The starting design was a nanobody that sat across a strand and a helix of its target, a STAS/SEC14 domain-containing protein from Aquimarina. Every structure and effect on binding described here came from a computed prediction, not a measurement.

Target sequence: MIATYDLDFCHIQIYNDYLVVTMNEGITVVPEHQNIMPGLVEQHFKNKPFVYISNRIHSYSVNPTTHLKSSKIENLIGIAVVSDNTLQKNQTKIEKAFFSKAFEYFTTMEEALQWKDSMIKNHSH

Starting nanobody: EVQLVESGGGVVQPGGSLRLSCVASRIDFSIHLMAWYRQTPGNQRDWLATIFPSGWTKYADSVKGRFTVSRDNAKNTVYLQMNSLRPEDTALYYCRDENTGYWGQGTLVTVSS

Computed backbone of the complex, before any changes:
Amino acid sequence: MIATYDLDFCHIQIYNDYLVVTMNEGITVVPEHQNIMPGLVEQHFKNKPFVYISNRIHSYSVNPTTHLKSSKIENLIGIAVVSDNTLQKNQTKIEKAFFSKAFEYFTTMEEALQWKDSMIKNHSH
Amino acid sequence: EVQLVESGGGVVQPGGSLRLSCVASRIDFSIHLMAWYRQTPGNQRDWLATIFPSGWTKYADSVKGRFTVSRDNAKNTVYLQMNSLRPEDTALYYCRDENTGYWGQGTLVTVSS
């Protein structure tokens, strides 16, 4: 783990080629919450591919249009959602339609990290 | 534990300028994301500006063009330059270390004729 952030609406853990975002309980995620992403990219992921992992351990809502904004980040190559909640699985089907790159659902962080490794490896070739 | 101390608040006429400072200790300031907020009585703290160690900045629409955030990593200090001040800018101003979530104690800015 390279860095952490404790923002008003989430906690962020930064790693070499991915970040893990845990949204706070009861938040509705909207496109404005992505306003910080260009700064995070410049600080930690400049000129290299990375994966965004959404660790969904709390109850919250996502406005799917948020992912349209995320799609514009060139070196963001995929989004993984981690949850063992069936409602979150259904929500991610809707969200996937709004993100133009790879978007996948997993029940464990281990599976998401394995997928992240595959995404990074394949992107470099 | 993180310590953040704001200073530079005071009374200023409309159209005037102030520069706020926030000195950080007990953190590796050079790699931390710093932000400024303000609060009026009975309201939540409003975000104003953010600065990354890289120099990347973002501003709330209400202060964009009038306020400038900057940092001096050698002095462990983040600044907020406030220009063209208006009576509605009257508030208690706080800095926050966004890596740890810690707040300063605040410095009062009053804009009145």

Numbering runs sequentially along each chain, not by an antibody scheme. The binder's CDR3 followed the target's strand: R96 and E98 hydrogen-bonded to the backbone of D6 and N99 to that of T4, while E98 rested on L7. N99 and CDR1's L33 lay against the target's Y5. CDR2 covered the helix, with F52 on the target's I36, G39, L40 and Q43, P53 and S54 at Q43, W56 over P38 and G39, and K58 beside N35. This was the first working design, the one on which each mutant was built until a better one replaced it.

Changing F to Y at position 52, S to T at position 54 and W to S at position 56 seemed to diminish predicted affinity. The mutant could not be placed reliably on the target. Serine cannot cover the target's P38 and G39 as tryptophan did, and tyrosine brought a hydroxyl to a largely nonpolar patch, but no single edit could be blamed.

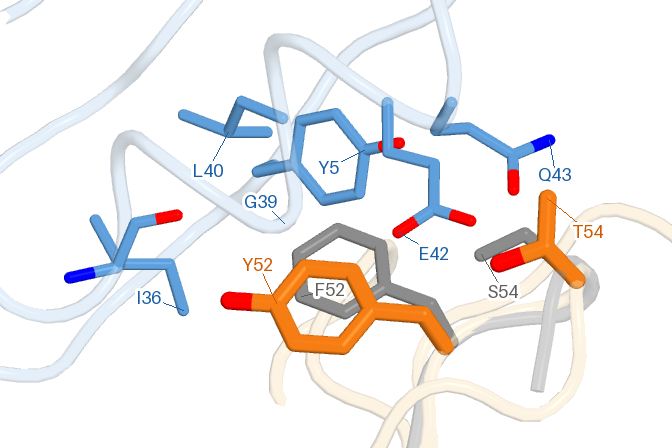
F to Y at 52 and S to T at 54, overlaid on the earlier pose near target I36, G39, L40 and Q43, with old side chains gray, new ones orange and target residues blue. The close-ups each come from a single predicted structure, whose polar contacts are dashed; the text counts only contacts that most of the models share.

For G to R at position 101, the verdict was lower predicted affinity than the working design. This CDR3 glycine had only grazed the target's D6. Arginine might have paired with that acid, yet no dependable pose emerged, perhaps because the loop needed glycine's small size or flexibility.

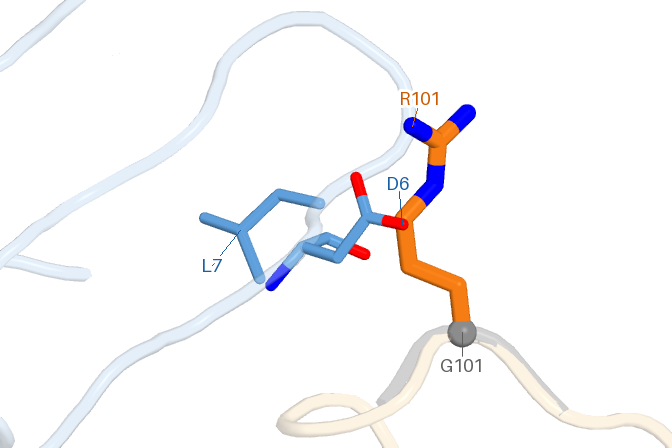
G to R at 101, overlaid on the earlier pose beside target D6 and L7.

The mutant with F to Q at position 52 and E to A at position 98 was expected to lose affinity. Its placement was uncertain. Glutamine put a polar group where a ring had covered the target's I36 and L40, and alanine left little to lean on L7, so both halves of the interface may have suffered.

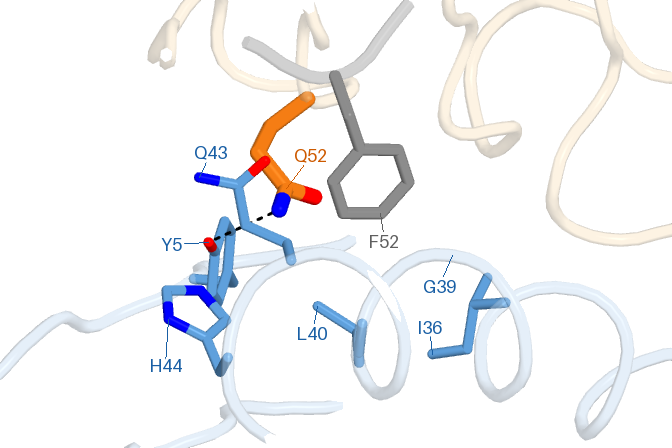
F to Q at 52, with target I36, G39, L40 and Q43.

Where L became Y at position 33 and E became S at position 98, modelled affinity slipped. The old side chains had rested on the target's Y5 and L7, and without them no convincing pose formed. Serine could still make backbone hydrogen bonds in principle, so lost packing or the added bulk and hydroxyl at 33 were plausible causes.

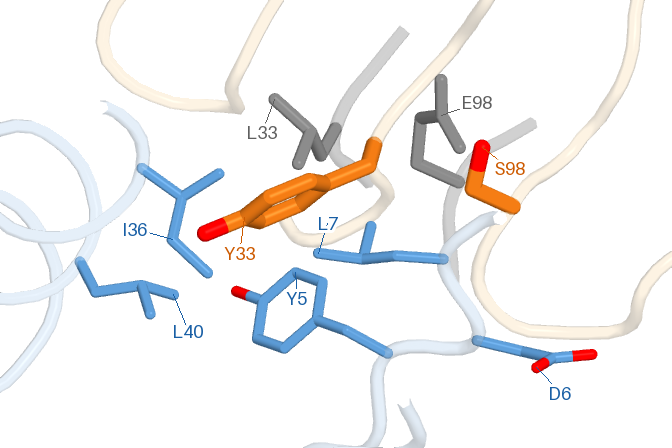
L to Y at 33 and E to S at 98, with target Y5, D6 and L7.

F to Y at position 52, S to K at position 54 and E to Q at position 98 were predicted to leave the binder less able to bind. The model offered no trustworthy complex. Two edits looked conservative, while lysine put a long, charged chain where serine's backbone had bonded to the target's Q43. Their effects could not be separated.

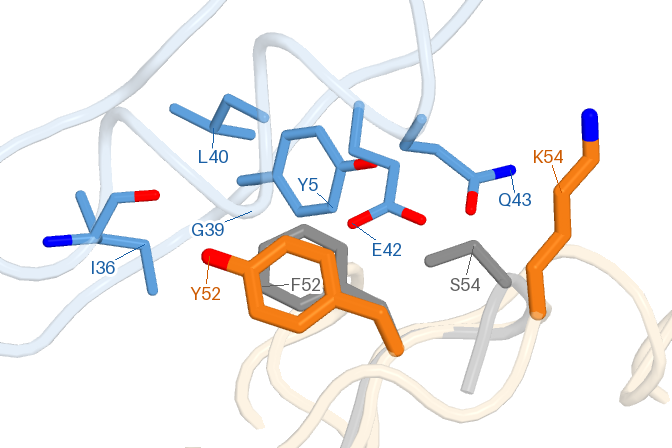
F to Y at 52 and S to K at 54, overlaid on the earlier pose near target I36, L40, E42 and Q43.

With P to L at position 53 and E to Q at position 98, the mutant ranked below the working design in predicted binding. It found no settled position. Proline had touched the target's Q43 and may also have shaped CDR2, while glutamine kept the size of the residue against L7 but removed its charge.

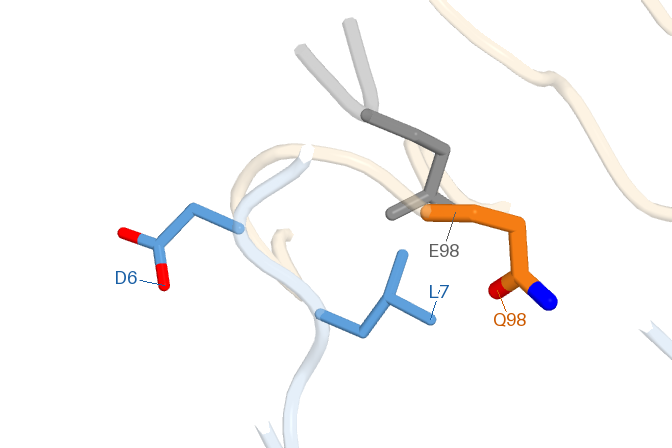
E to Q at 98, with target D6 and L7.

P to L at position 53 together with R to L at position 96 appeared to weaken computed affinity. Again the pose was doubtful. Leucine's side chain cannot donate a hydrogen bond, as arginine's could to the backbone of the target's D6, though the loss of proline, shared with the previous mutant, might equally have been responsible.

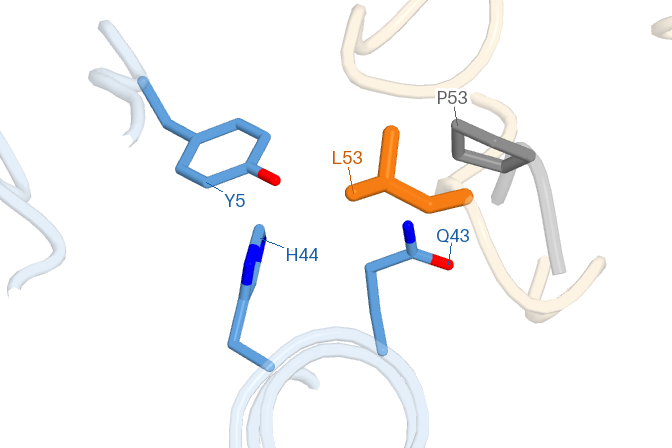
P to L at 53, with target Y5, Q43 and H44.

The result of K to N at position 58 was a large improvement in predicted affinity. Lysine had lain against the target's N35, whereas the shorter, neutral asparagine hardly reached it, so the contacts did not explain the gain. Removing a flexible, charged chain from beside the helix may have helped. This mutant became the working design.

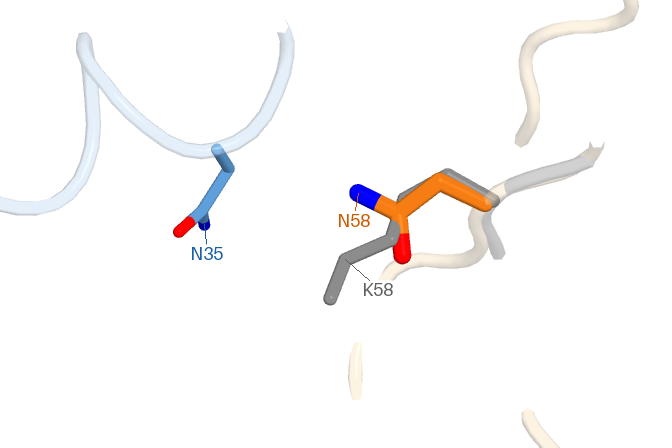
K to N at 58, with target N35.

The mutant carrying F to K at position 52 and R to W at position 96 was expected to lose much of its affinity. No reliable pose remained. Lysine brought a charge to the target's nonpolar I36 and L40, and tryptophan displaced an arginine that had bonded to D6 and by now also touched the acidic D8. Either mismatch could have been enough.

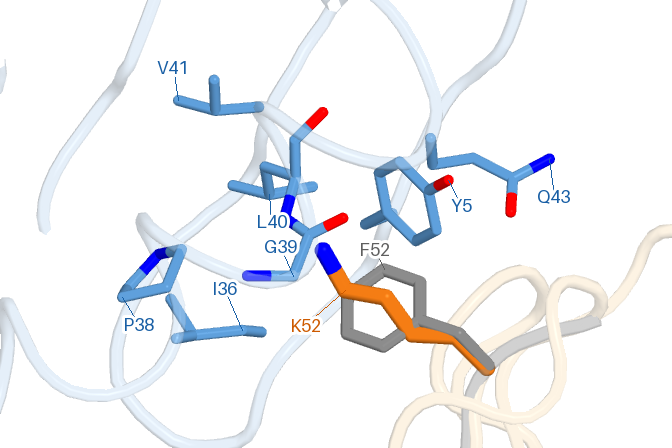
F to K at 52, overlaid on the earlier pose near target I36, G39, L40 and Q43.

When F was changed to L at position 52, modelled affinity fell sharply. The binder could no longer be placed with confidence. Leucine is hydrophobic too, but smaller, which suggested that this version of the interface relied on the ring's reach across the target's I36, G39, L40 and Q43.

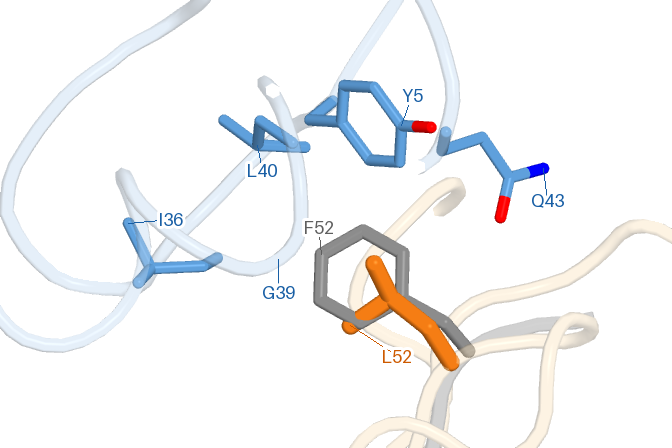
F to L at 52, with target I36, G39, L40 and Q43.

L to F at position 33, S to T at position 54 and E to Y at position 98 were predicted to leave the binder better able to bind. The pose shifted. The binder's Y98 paired its backbone with the target's D8 instead of D6, lay against F9, E32 and I36, and hydrogen-bonded to N35, a good use of a ring with a polar tip. F33 reached L7 as well as Y5, while T54 only brushed Q43.

Elsewhere, the binder's framework residue W47 met the target's N35, N58 bonded to the backbone of N35, and W56 bonded to E42. In exchange, F52 and P53 left Q43, and R96 released the backbone of D6. The two new rings plausibly filled the space between strand and helix, though no edit was tested alone. All three entered the working design.

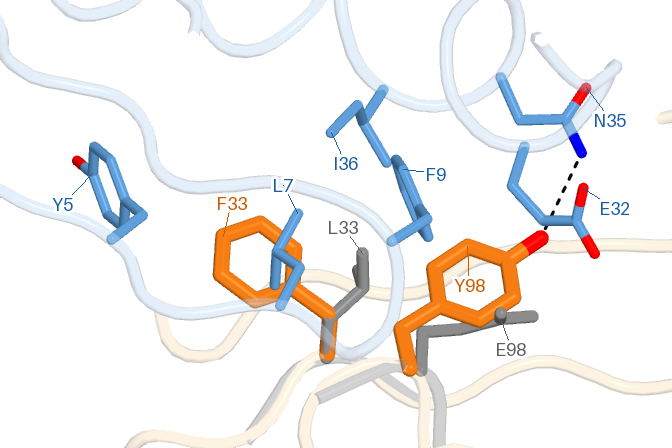
E to Y at 98 and L to F at 33, with the old binder overlaid on the new pose near target Y5, L7, F9, E32, N35 and I36.

With Y to V at position 98 and G to K at position 101, the mutant ranked far below the working design in predicted binding. Its pose was unresolved. Valine lacked tyrosine's reach toward the target's F9 and I36 and its hydroxyl for N35. Lysine replaced a glycine that had just skimmed D8, and as with arginine earlier, a nearby acid brought no evident benefit.

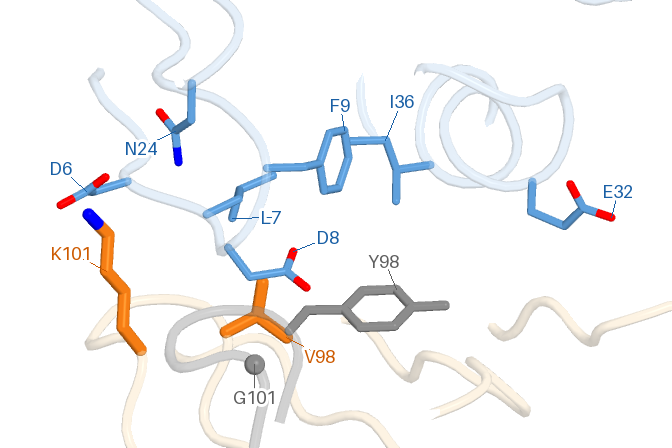
Y to V at 98 and G to K at 101, with target D8, F9, E32 and I36.

Y to D at position 98, N to H at position 99 and T to P at position 100 seemed to cut predicted affinity severely. No credible complex formed. Aspartate put a negative charge near the target's D8 and E32, and histidine replaced a residue bonded to the backbones of D6 and D8. T100 had scarcely touched D8, but proline could have distorted this stretch of CDR3.

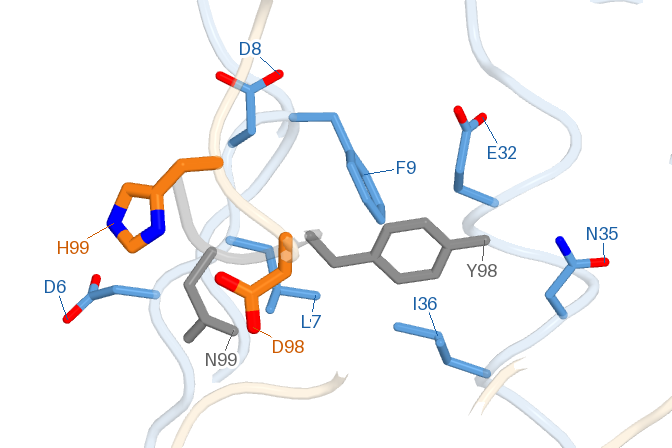
Y to D at 98 and N to H at 99, overlaid on the earlier pose near target D6, D8, F9 and E32.

For D to I at position 28, F to L at position 33 and Y to E at position 98, the verdict was reduced predicted affinity. Position 28 made no lasting contact before or after. The other edits restored the starting residues, and the pose moved back: the binder's E98 returned to the target's D6 and L7, L33 touched only Y5, and F52 and P53 regained Q43. T54 met E42, but the contacts W47, W56 and N58 had gained were lost. This suggested that the rings at 33 and 98, singly or together, had supported the shifted pose.

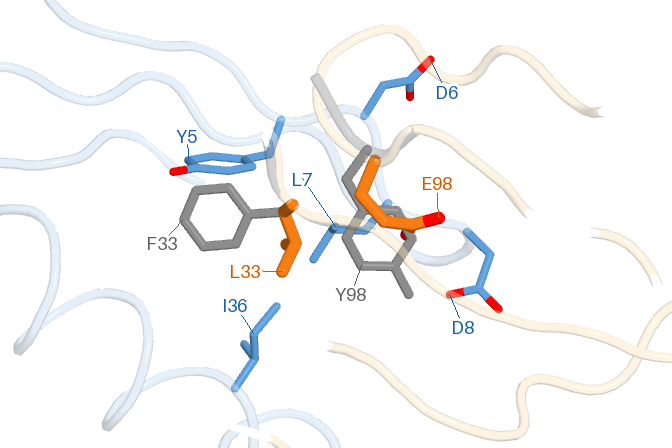
Y to E at 98 and F to L at 33, with the old binder overlaid on the new pose near target Y5, D6, L7 and D8.

The mutant with T to D at position 50 was expected to lose a great deal of affinity. Both residues made only glancing contact with the target's N35 and I36, yet hydrogen bonds vanished elsewhere, from the binder's W56 to E42, Y98 to N35 and N99 to D8. A charge tucked beside I36 without a partner may have unsettled the surrounding interface.

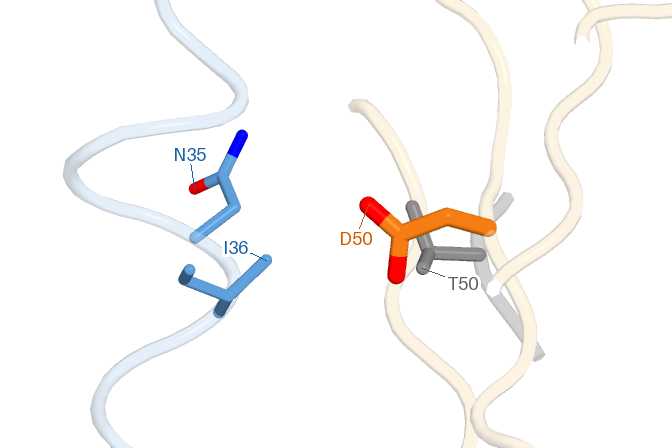
T to D at 50, with target N35 and I36.

Where F became Y at position 52, modelled affinity dropped steeply. Tyrosine kept the packing on the target's I36, G39 and L40 and added hydrogen bonds to the backbones of I36 and G39, while the binder's F33 reached L40. However, W56 lost its bond to E42, R96 lost a salt bridge with E32, and Y98 came away from E32. Accommodating the hydroxyl apparently cost more than its new bonds repaid.

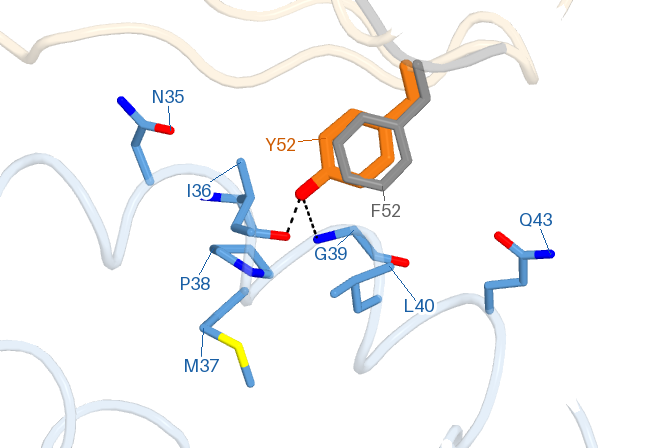
F to Y at 52, with target I36, G39 and L40.

I to K at position 31 and F to L at position 52 were predicted to leave the binder better able to bind. Position 31, in CDR1, had no persistent target contact in either form. L52 still covered the target's I36, G39 and L40, while the binder's F33 extended onto I36 and L40 and T54 settled against Q43. Leucine had fared badly in the earlier pose, but here it may have made room for F33 to share the patch. A contribution from K31 could not be excluded, and both edits were kept.

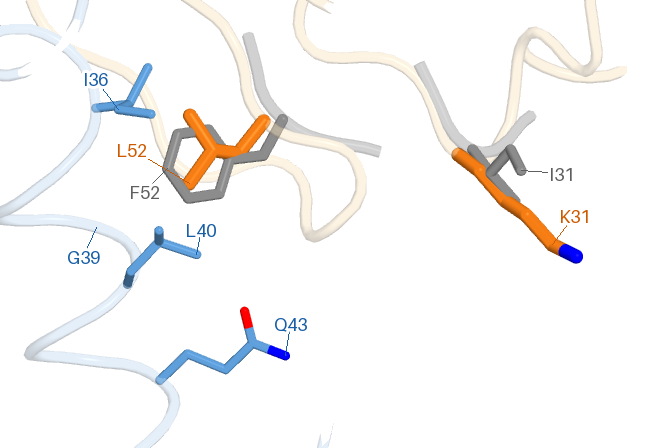
F to L at 52 and I to K at 31, with target I36, G39, L40 and Q43.

That mutant was the best design overall, with a confidently modelled interface and far better predicted binding than the start. It carried K31, F33, L52, T54, N58 and Y98.

Final nanobody: EVQLVESGGGVVQPGGSLRLSCVASRIDFSKHFMAWYRQTPGNQRDWLATILPTGWTNYADSVKGRFTVSRDNAKNTVYLQMNSLRPEDTALYYCRDYNTGYWGQGTLVTVSS

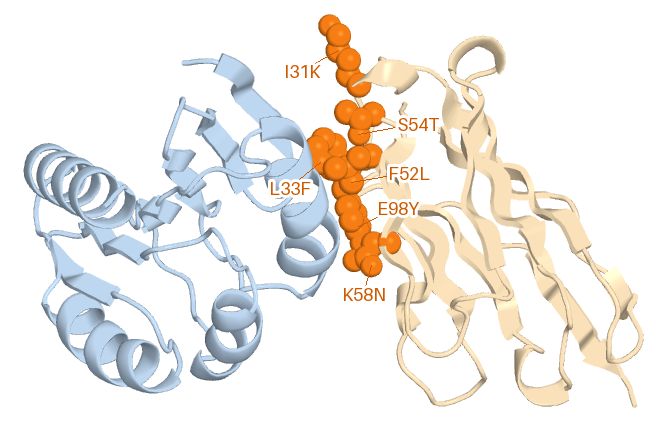
The whole final complex, with the target pale blue, the binder pale orange and side chains that differ from the start as orange spheres.

The predictions favored a binder that covered the target's nonpolar Y5, L7, I36 and L40 with phenylalanine at 33 and a hydrophobic residue at 52, where leucine suited only the later design with its rings at 33 and 98. They favored tyrosine at 98, resting on the target's F9, E32 and I36 and bonding to N35, with the binder's Y98 and N99 holding the backbone at D6 and D8. Around this core, the binder's R96 supplied a positive charge for the target's D8 and E32, W56 covered P38 and G39 and bonded to E42, T54 met Q43, and W47 and a short, neutral N58 met N35.

The predictions disfavored an acid at binder position 50, a hydroxyl-bearing ring at 52 and a long, basic residue in place of G101. Less certainly, since these were tested only in combination, they disfavored other polar residues at 52, small or acidic residues at 98, and replacing P53, W56 or R96.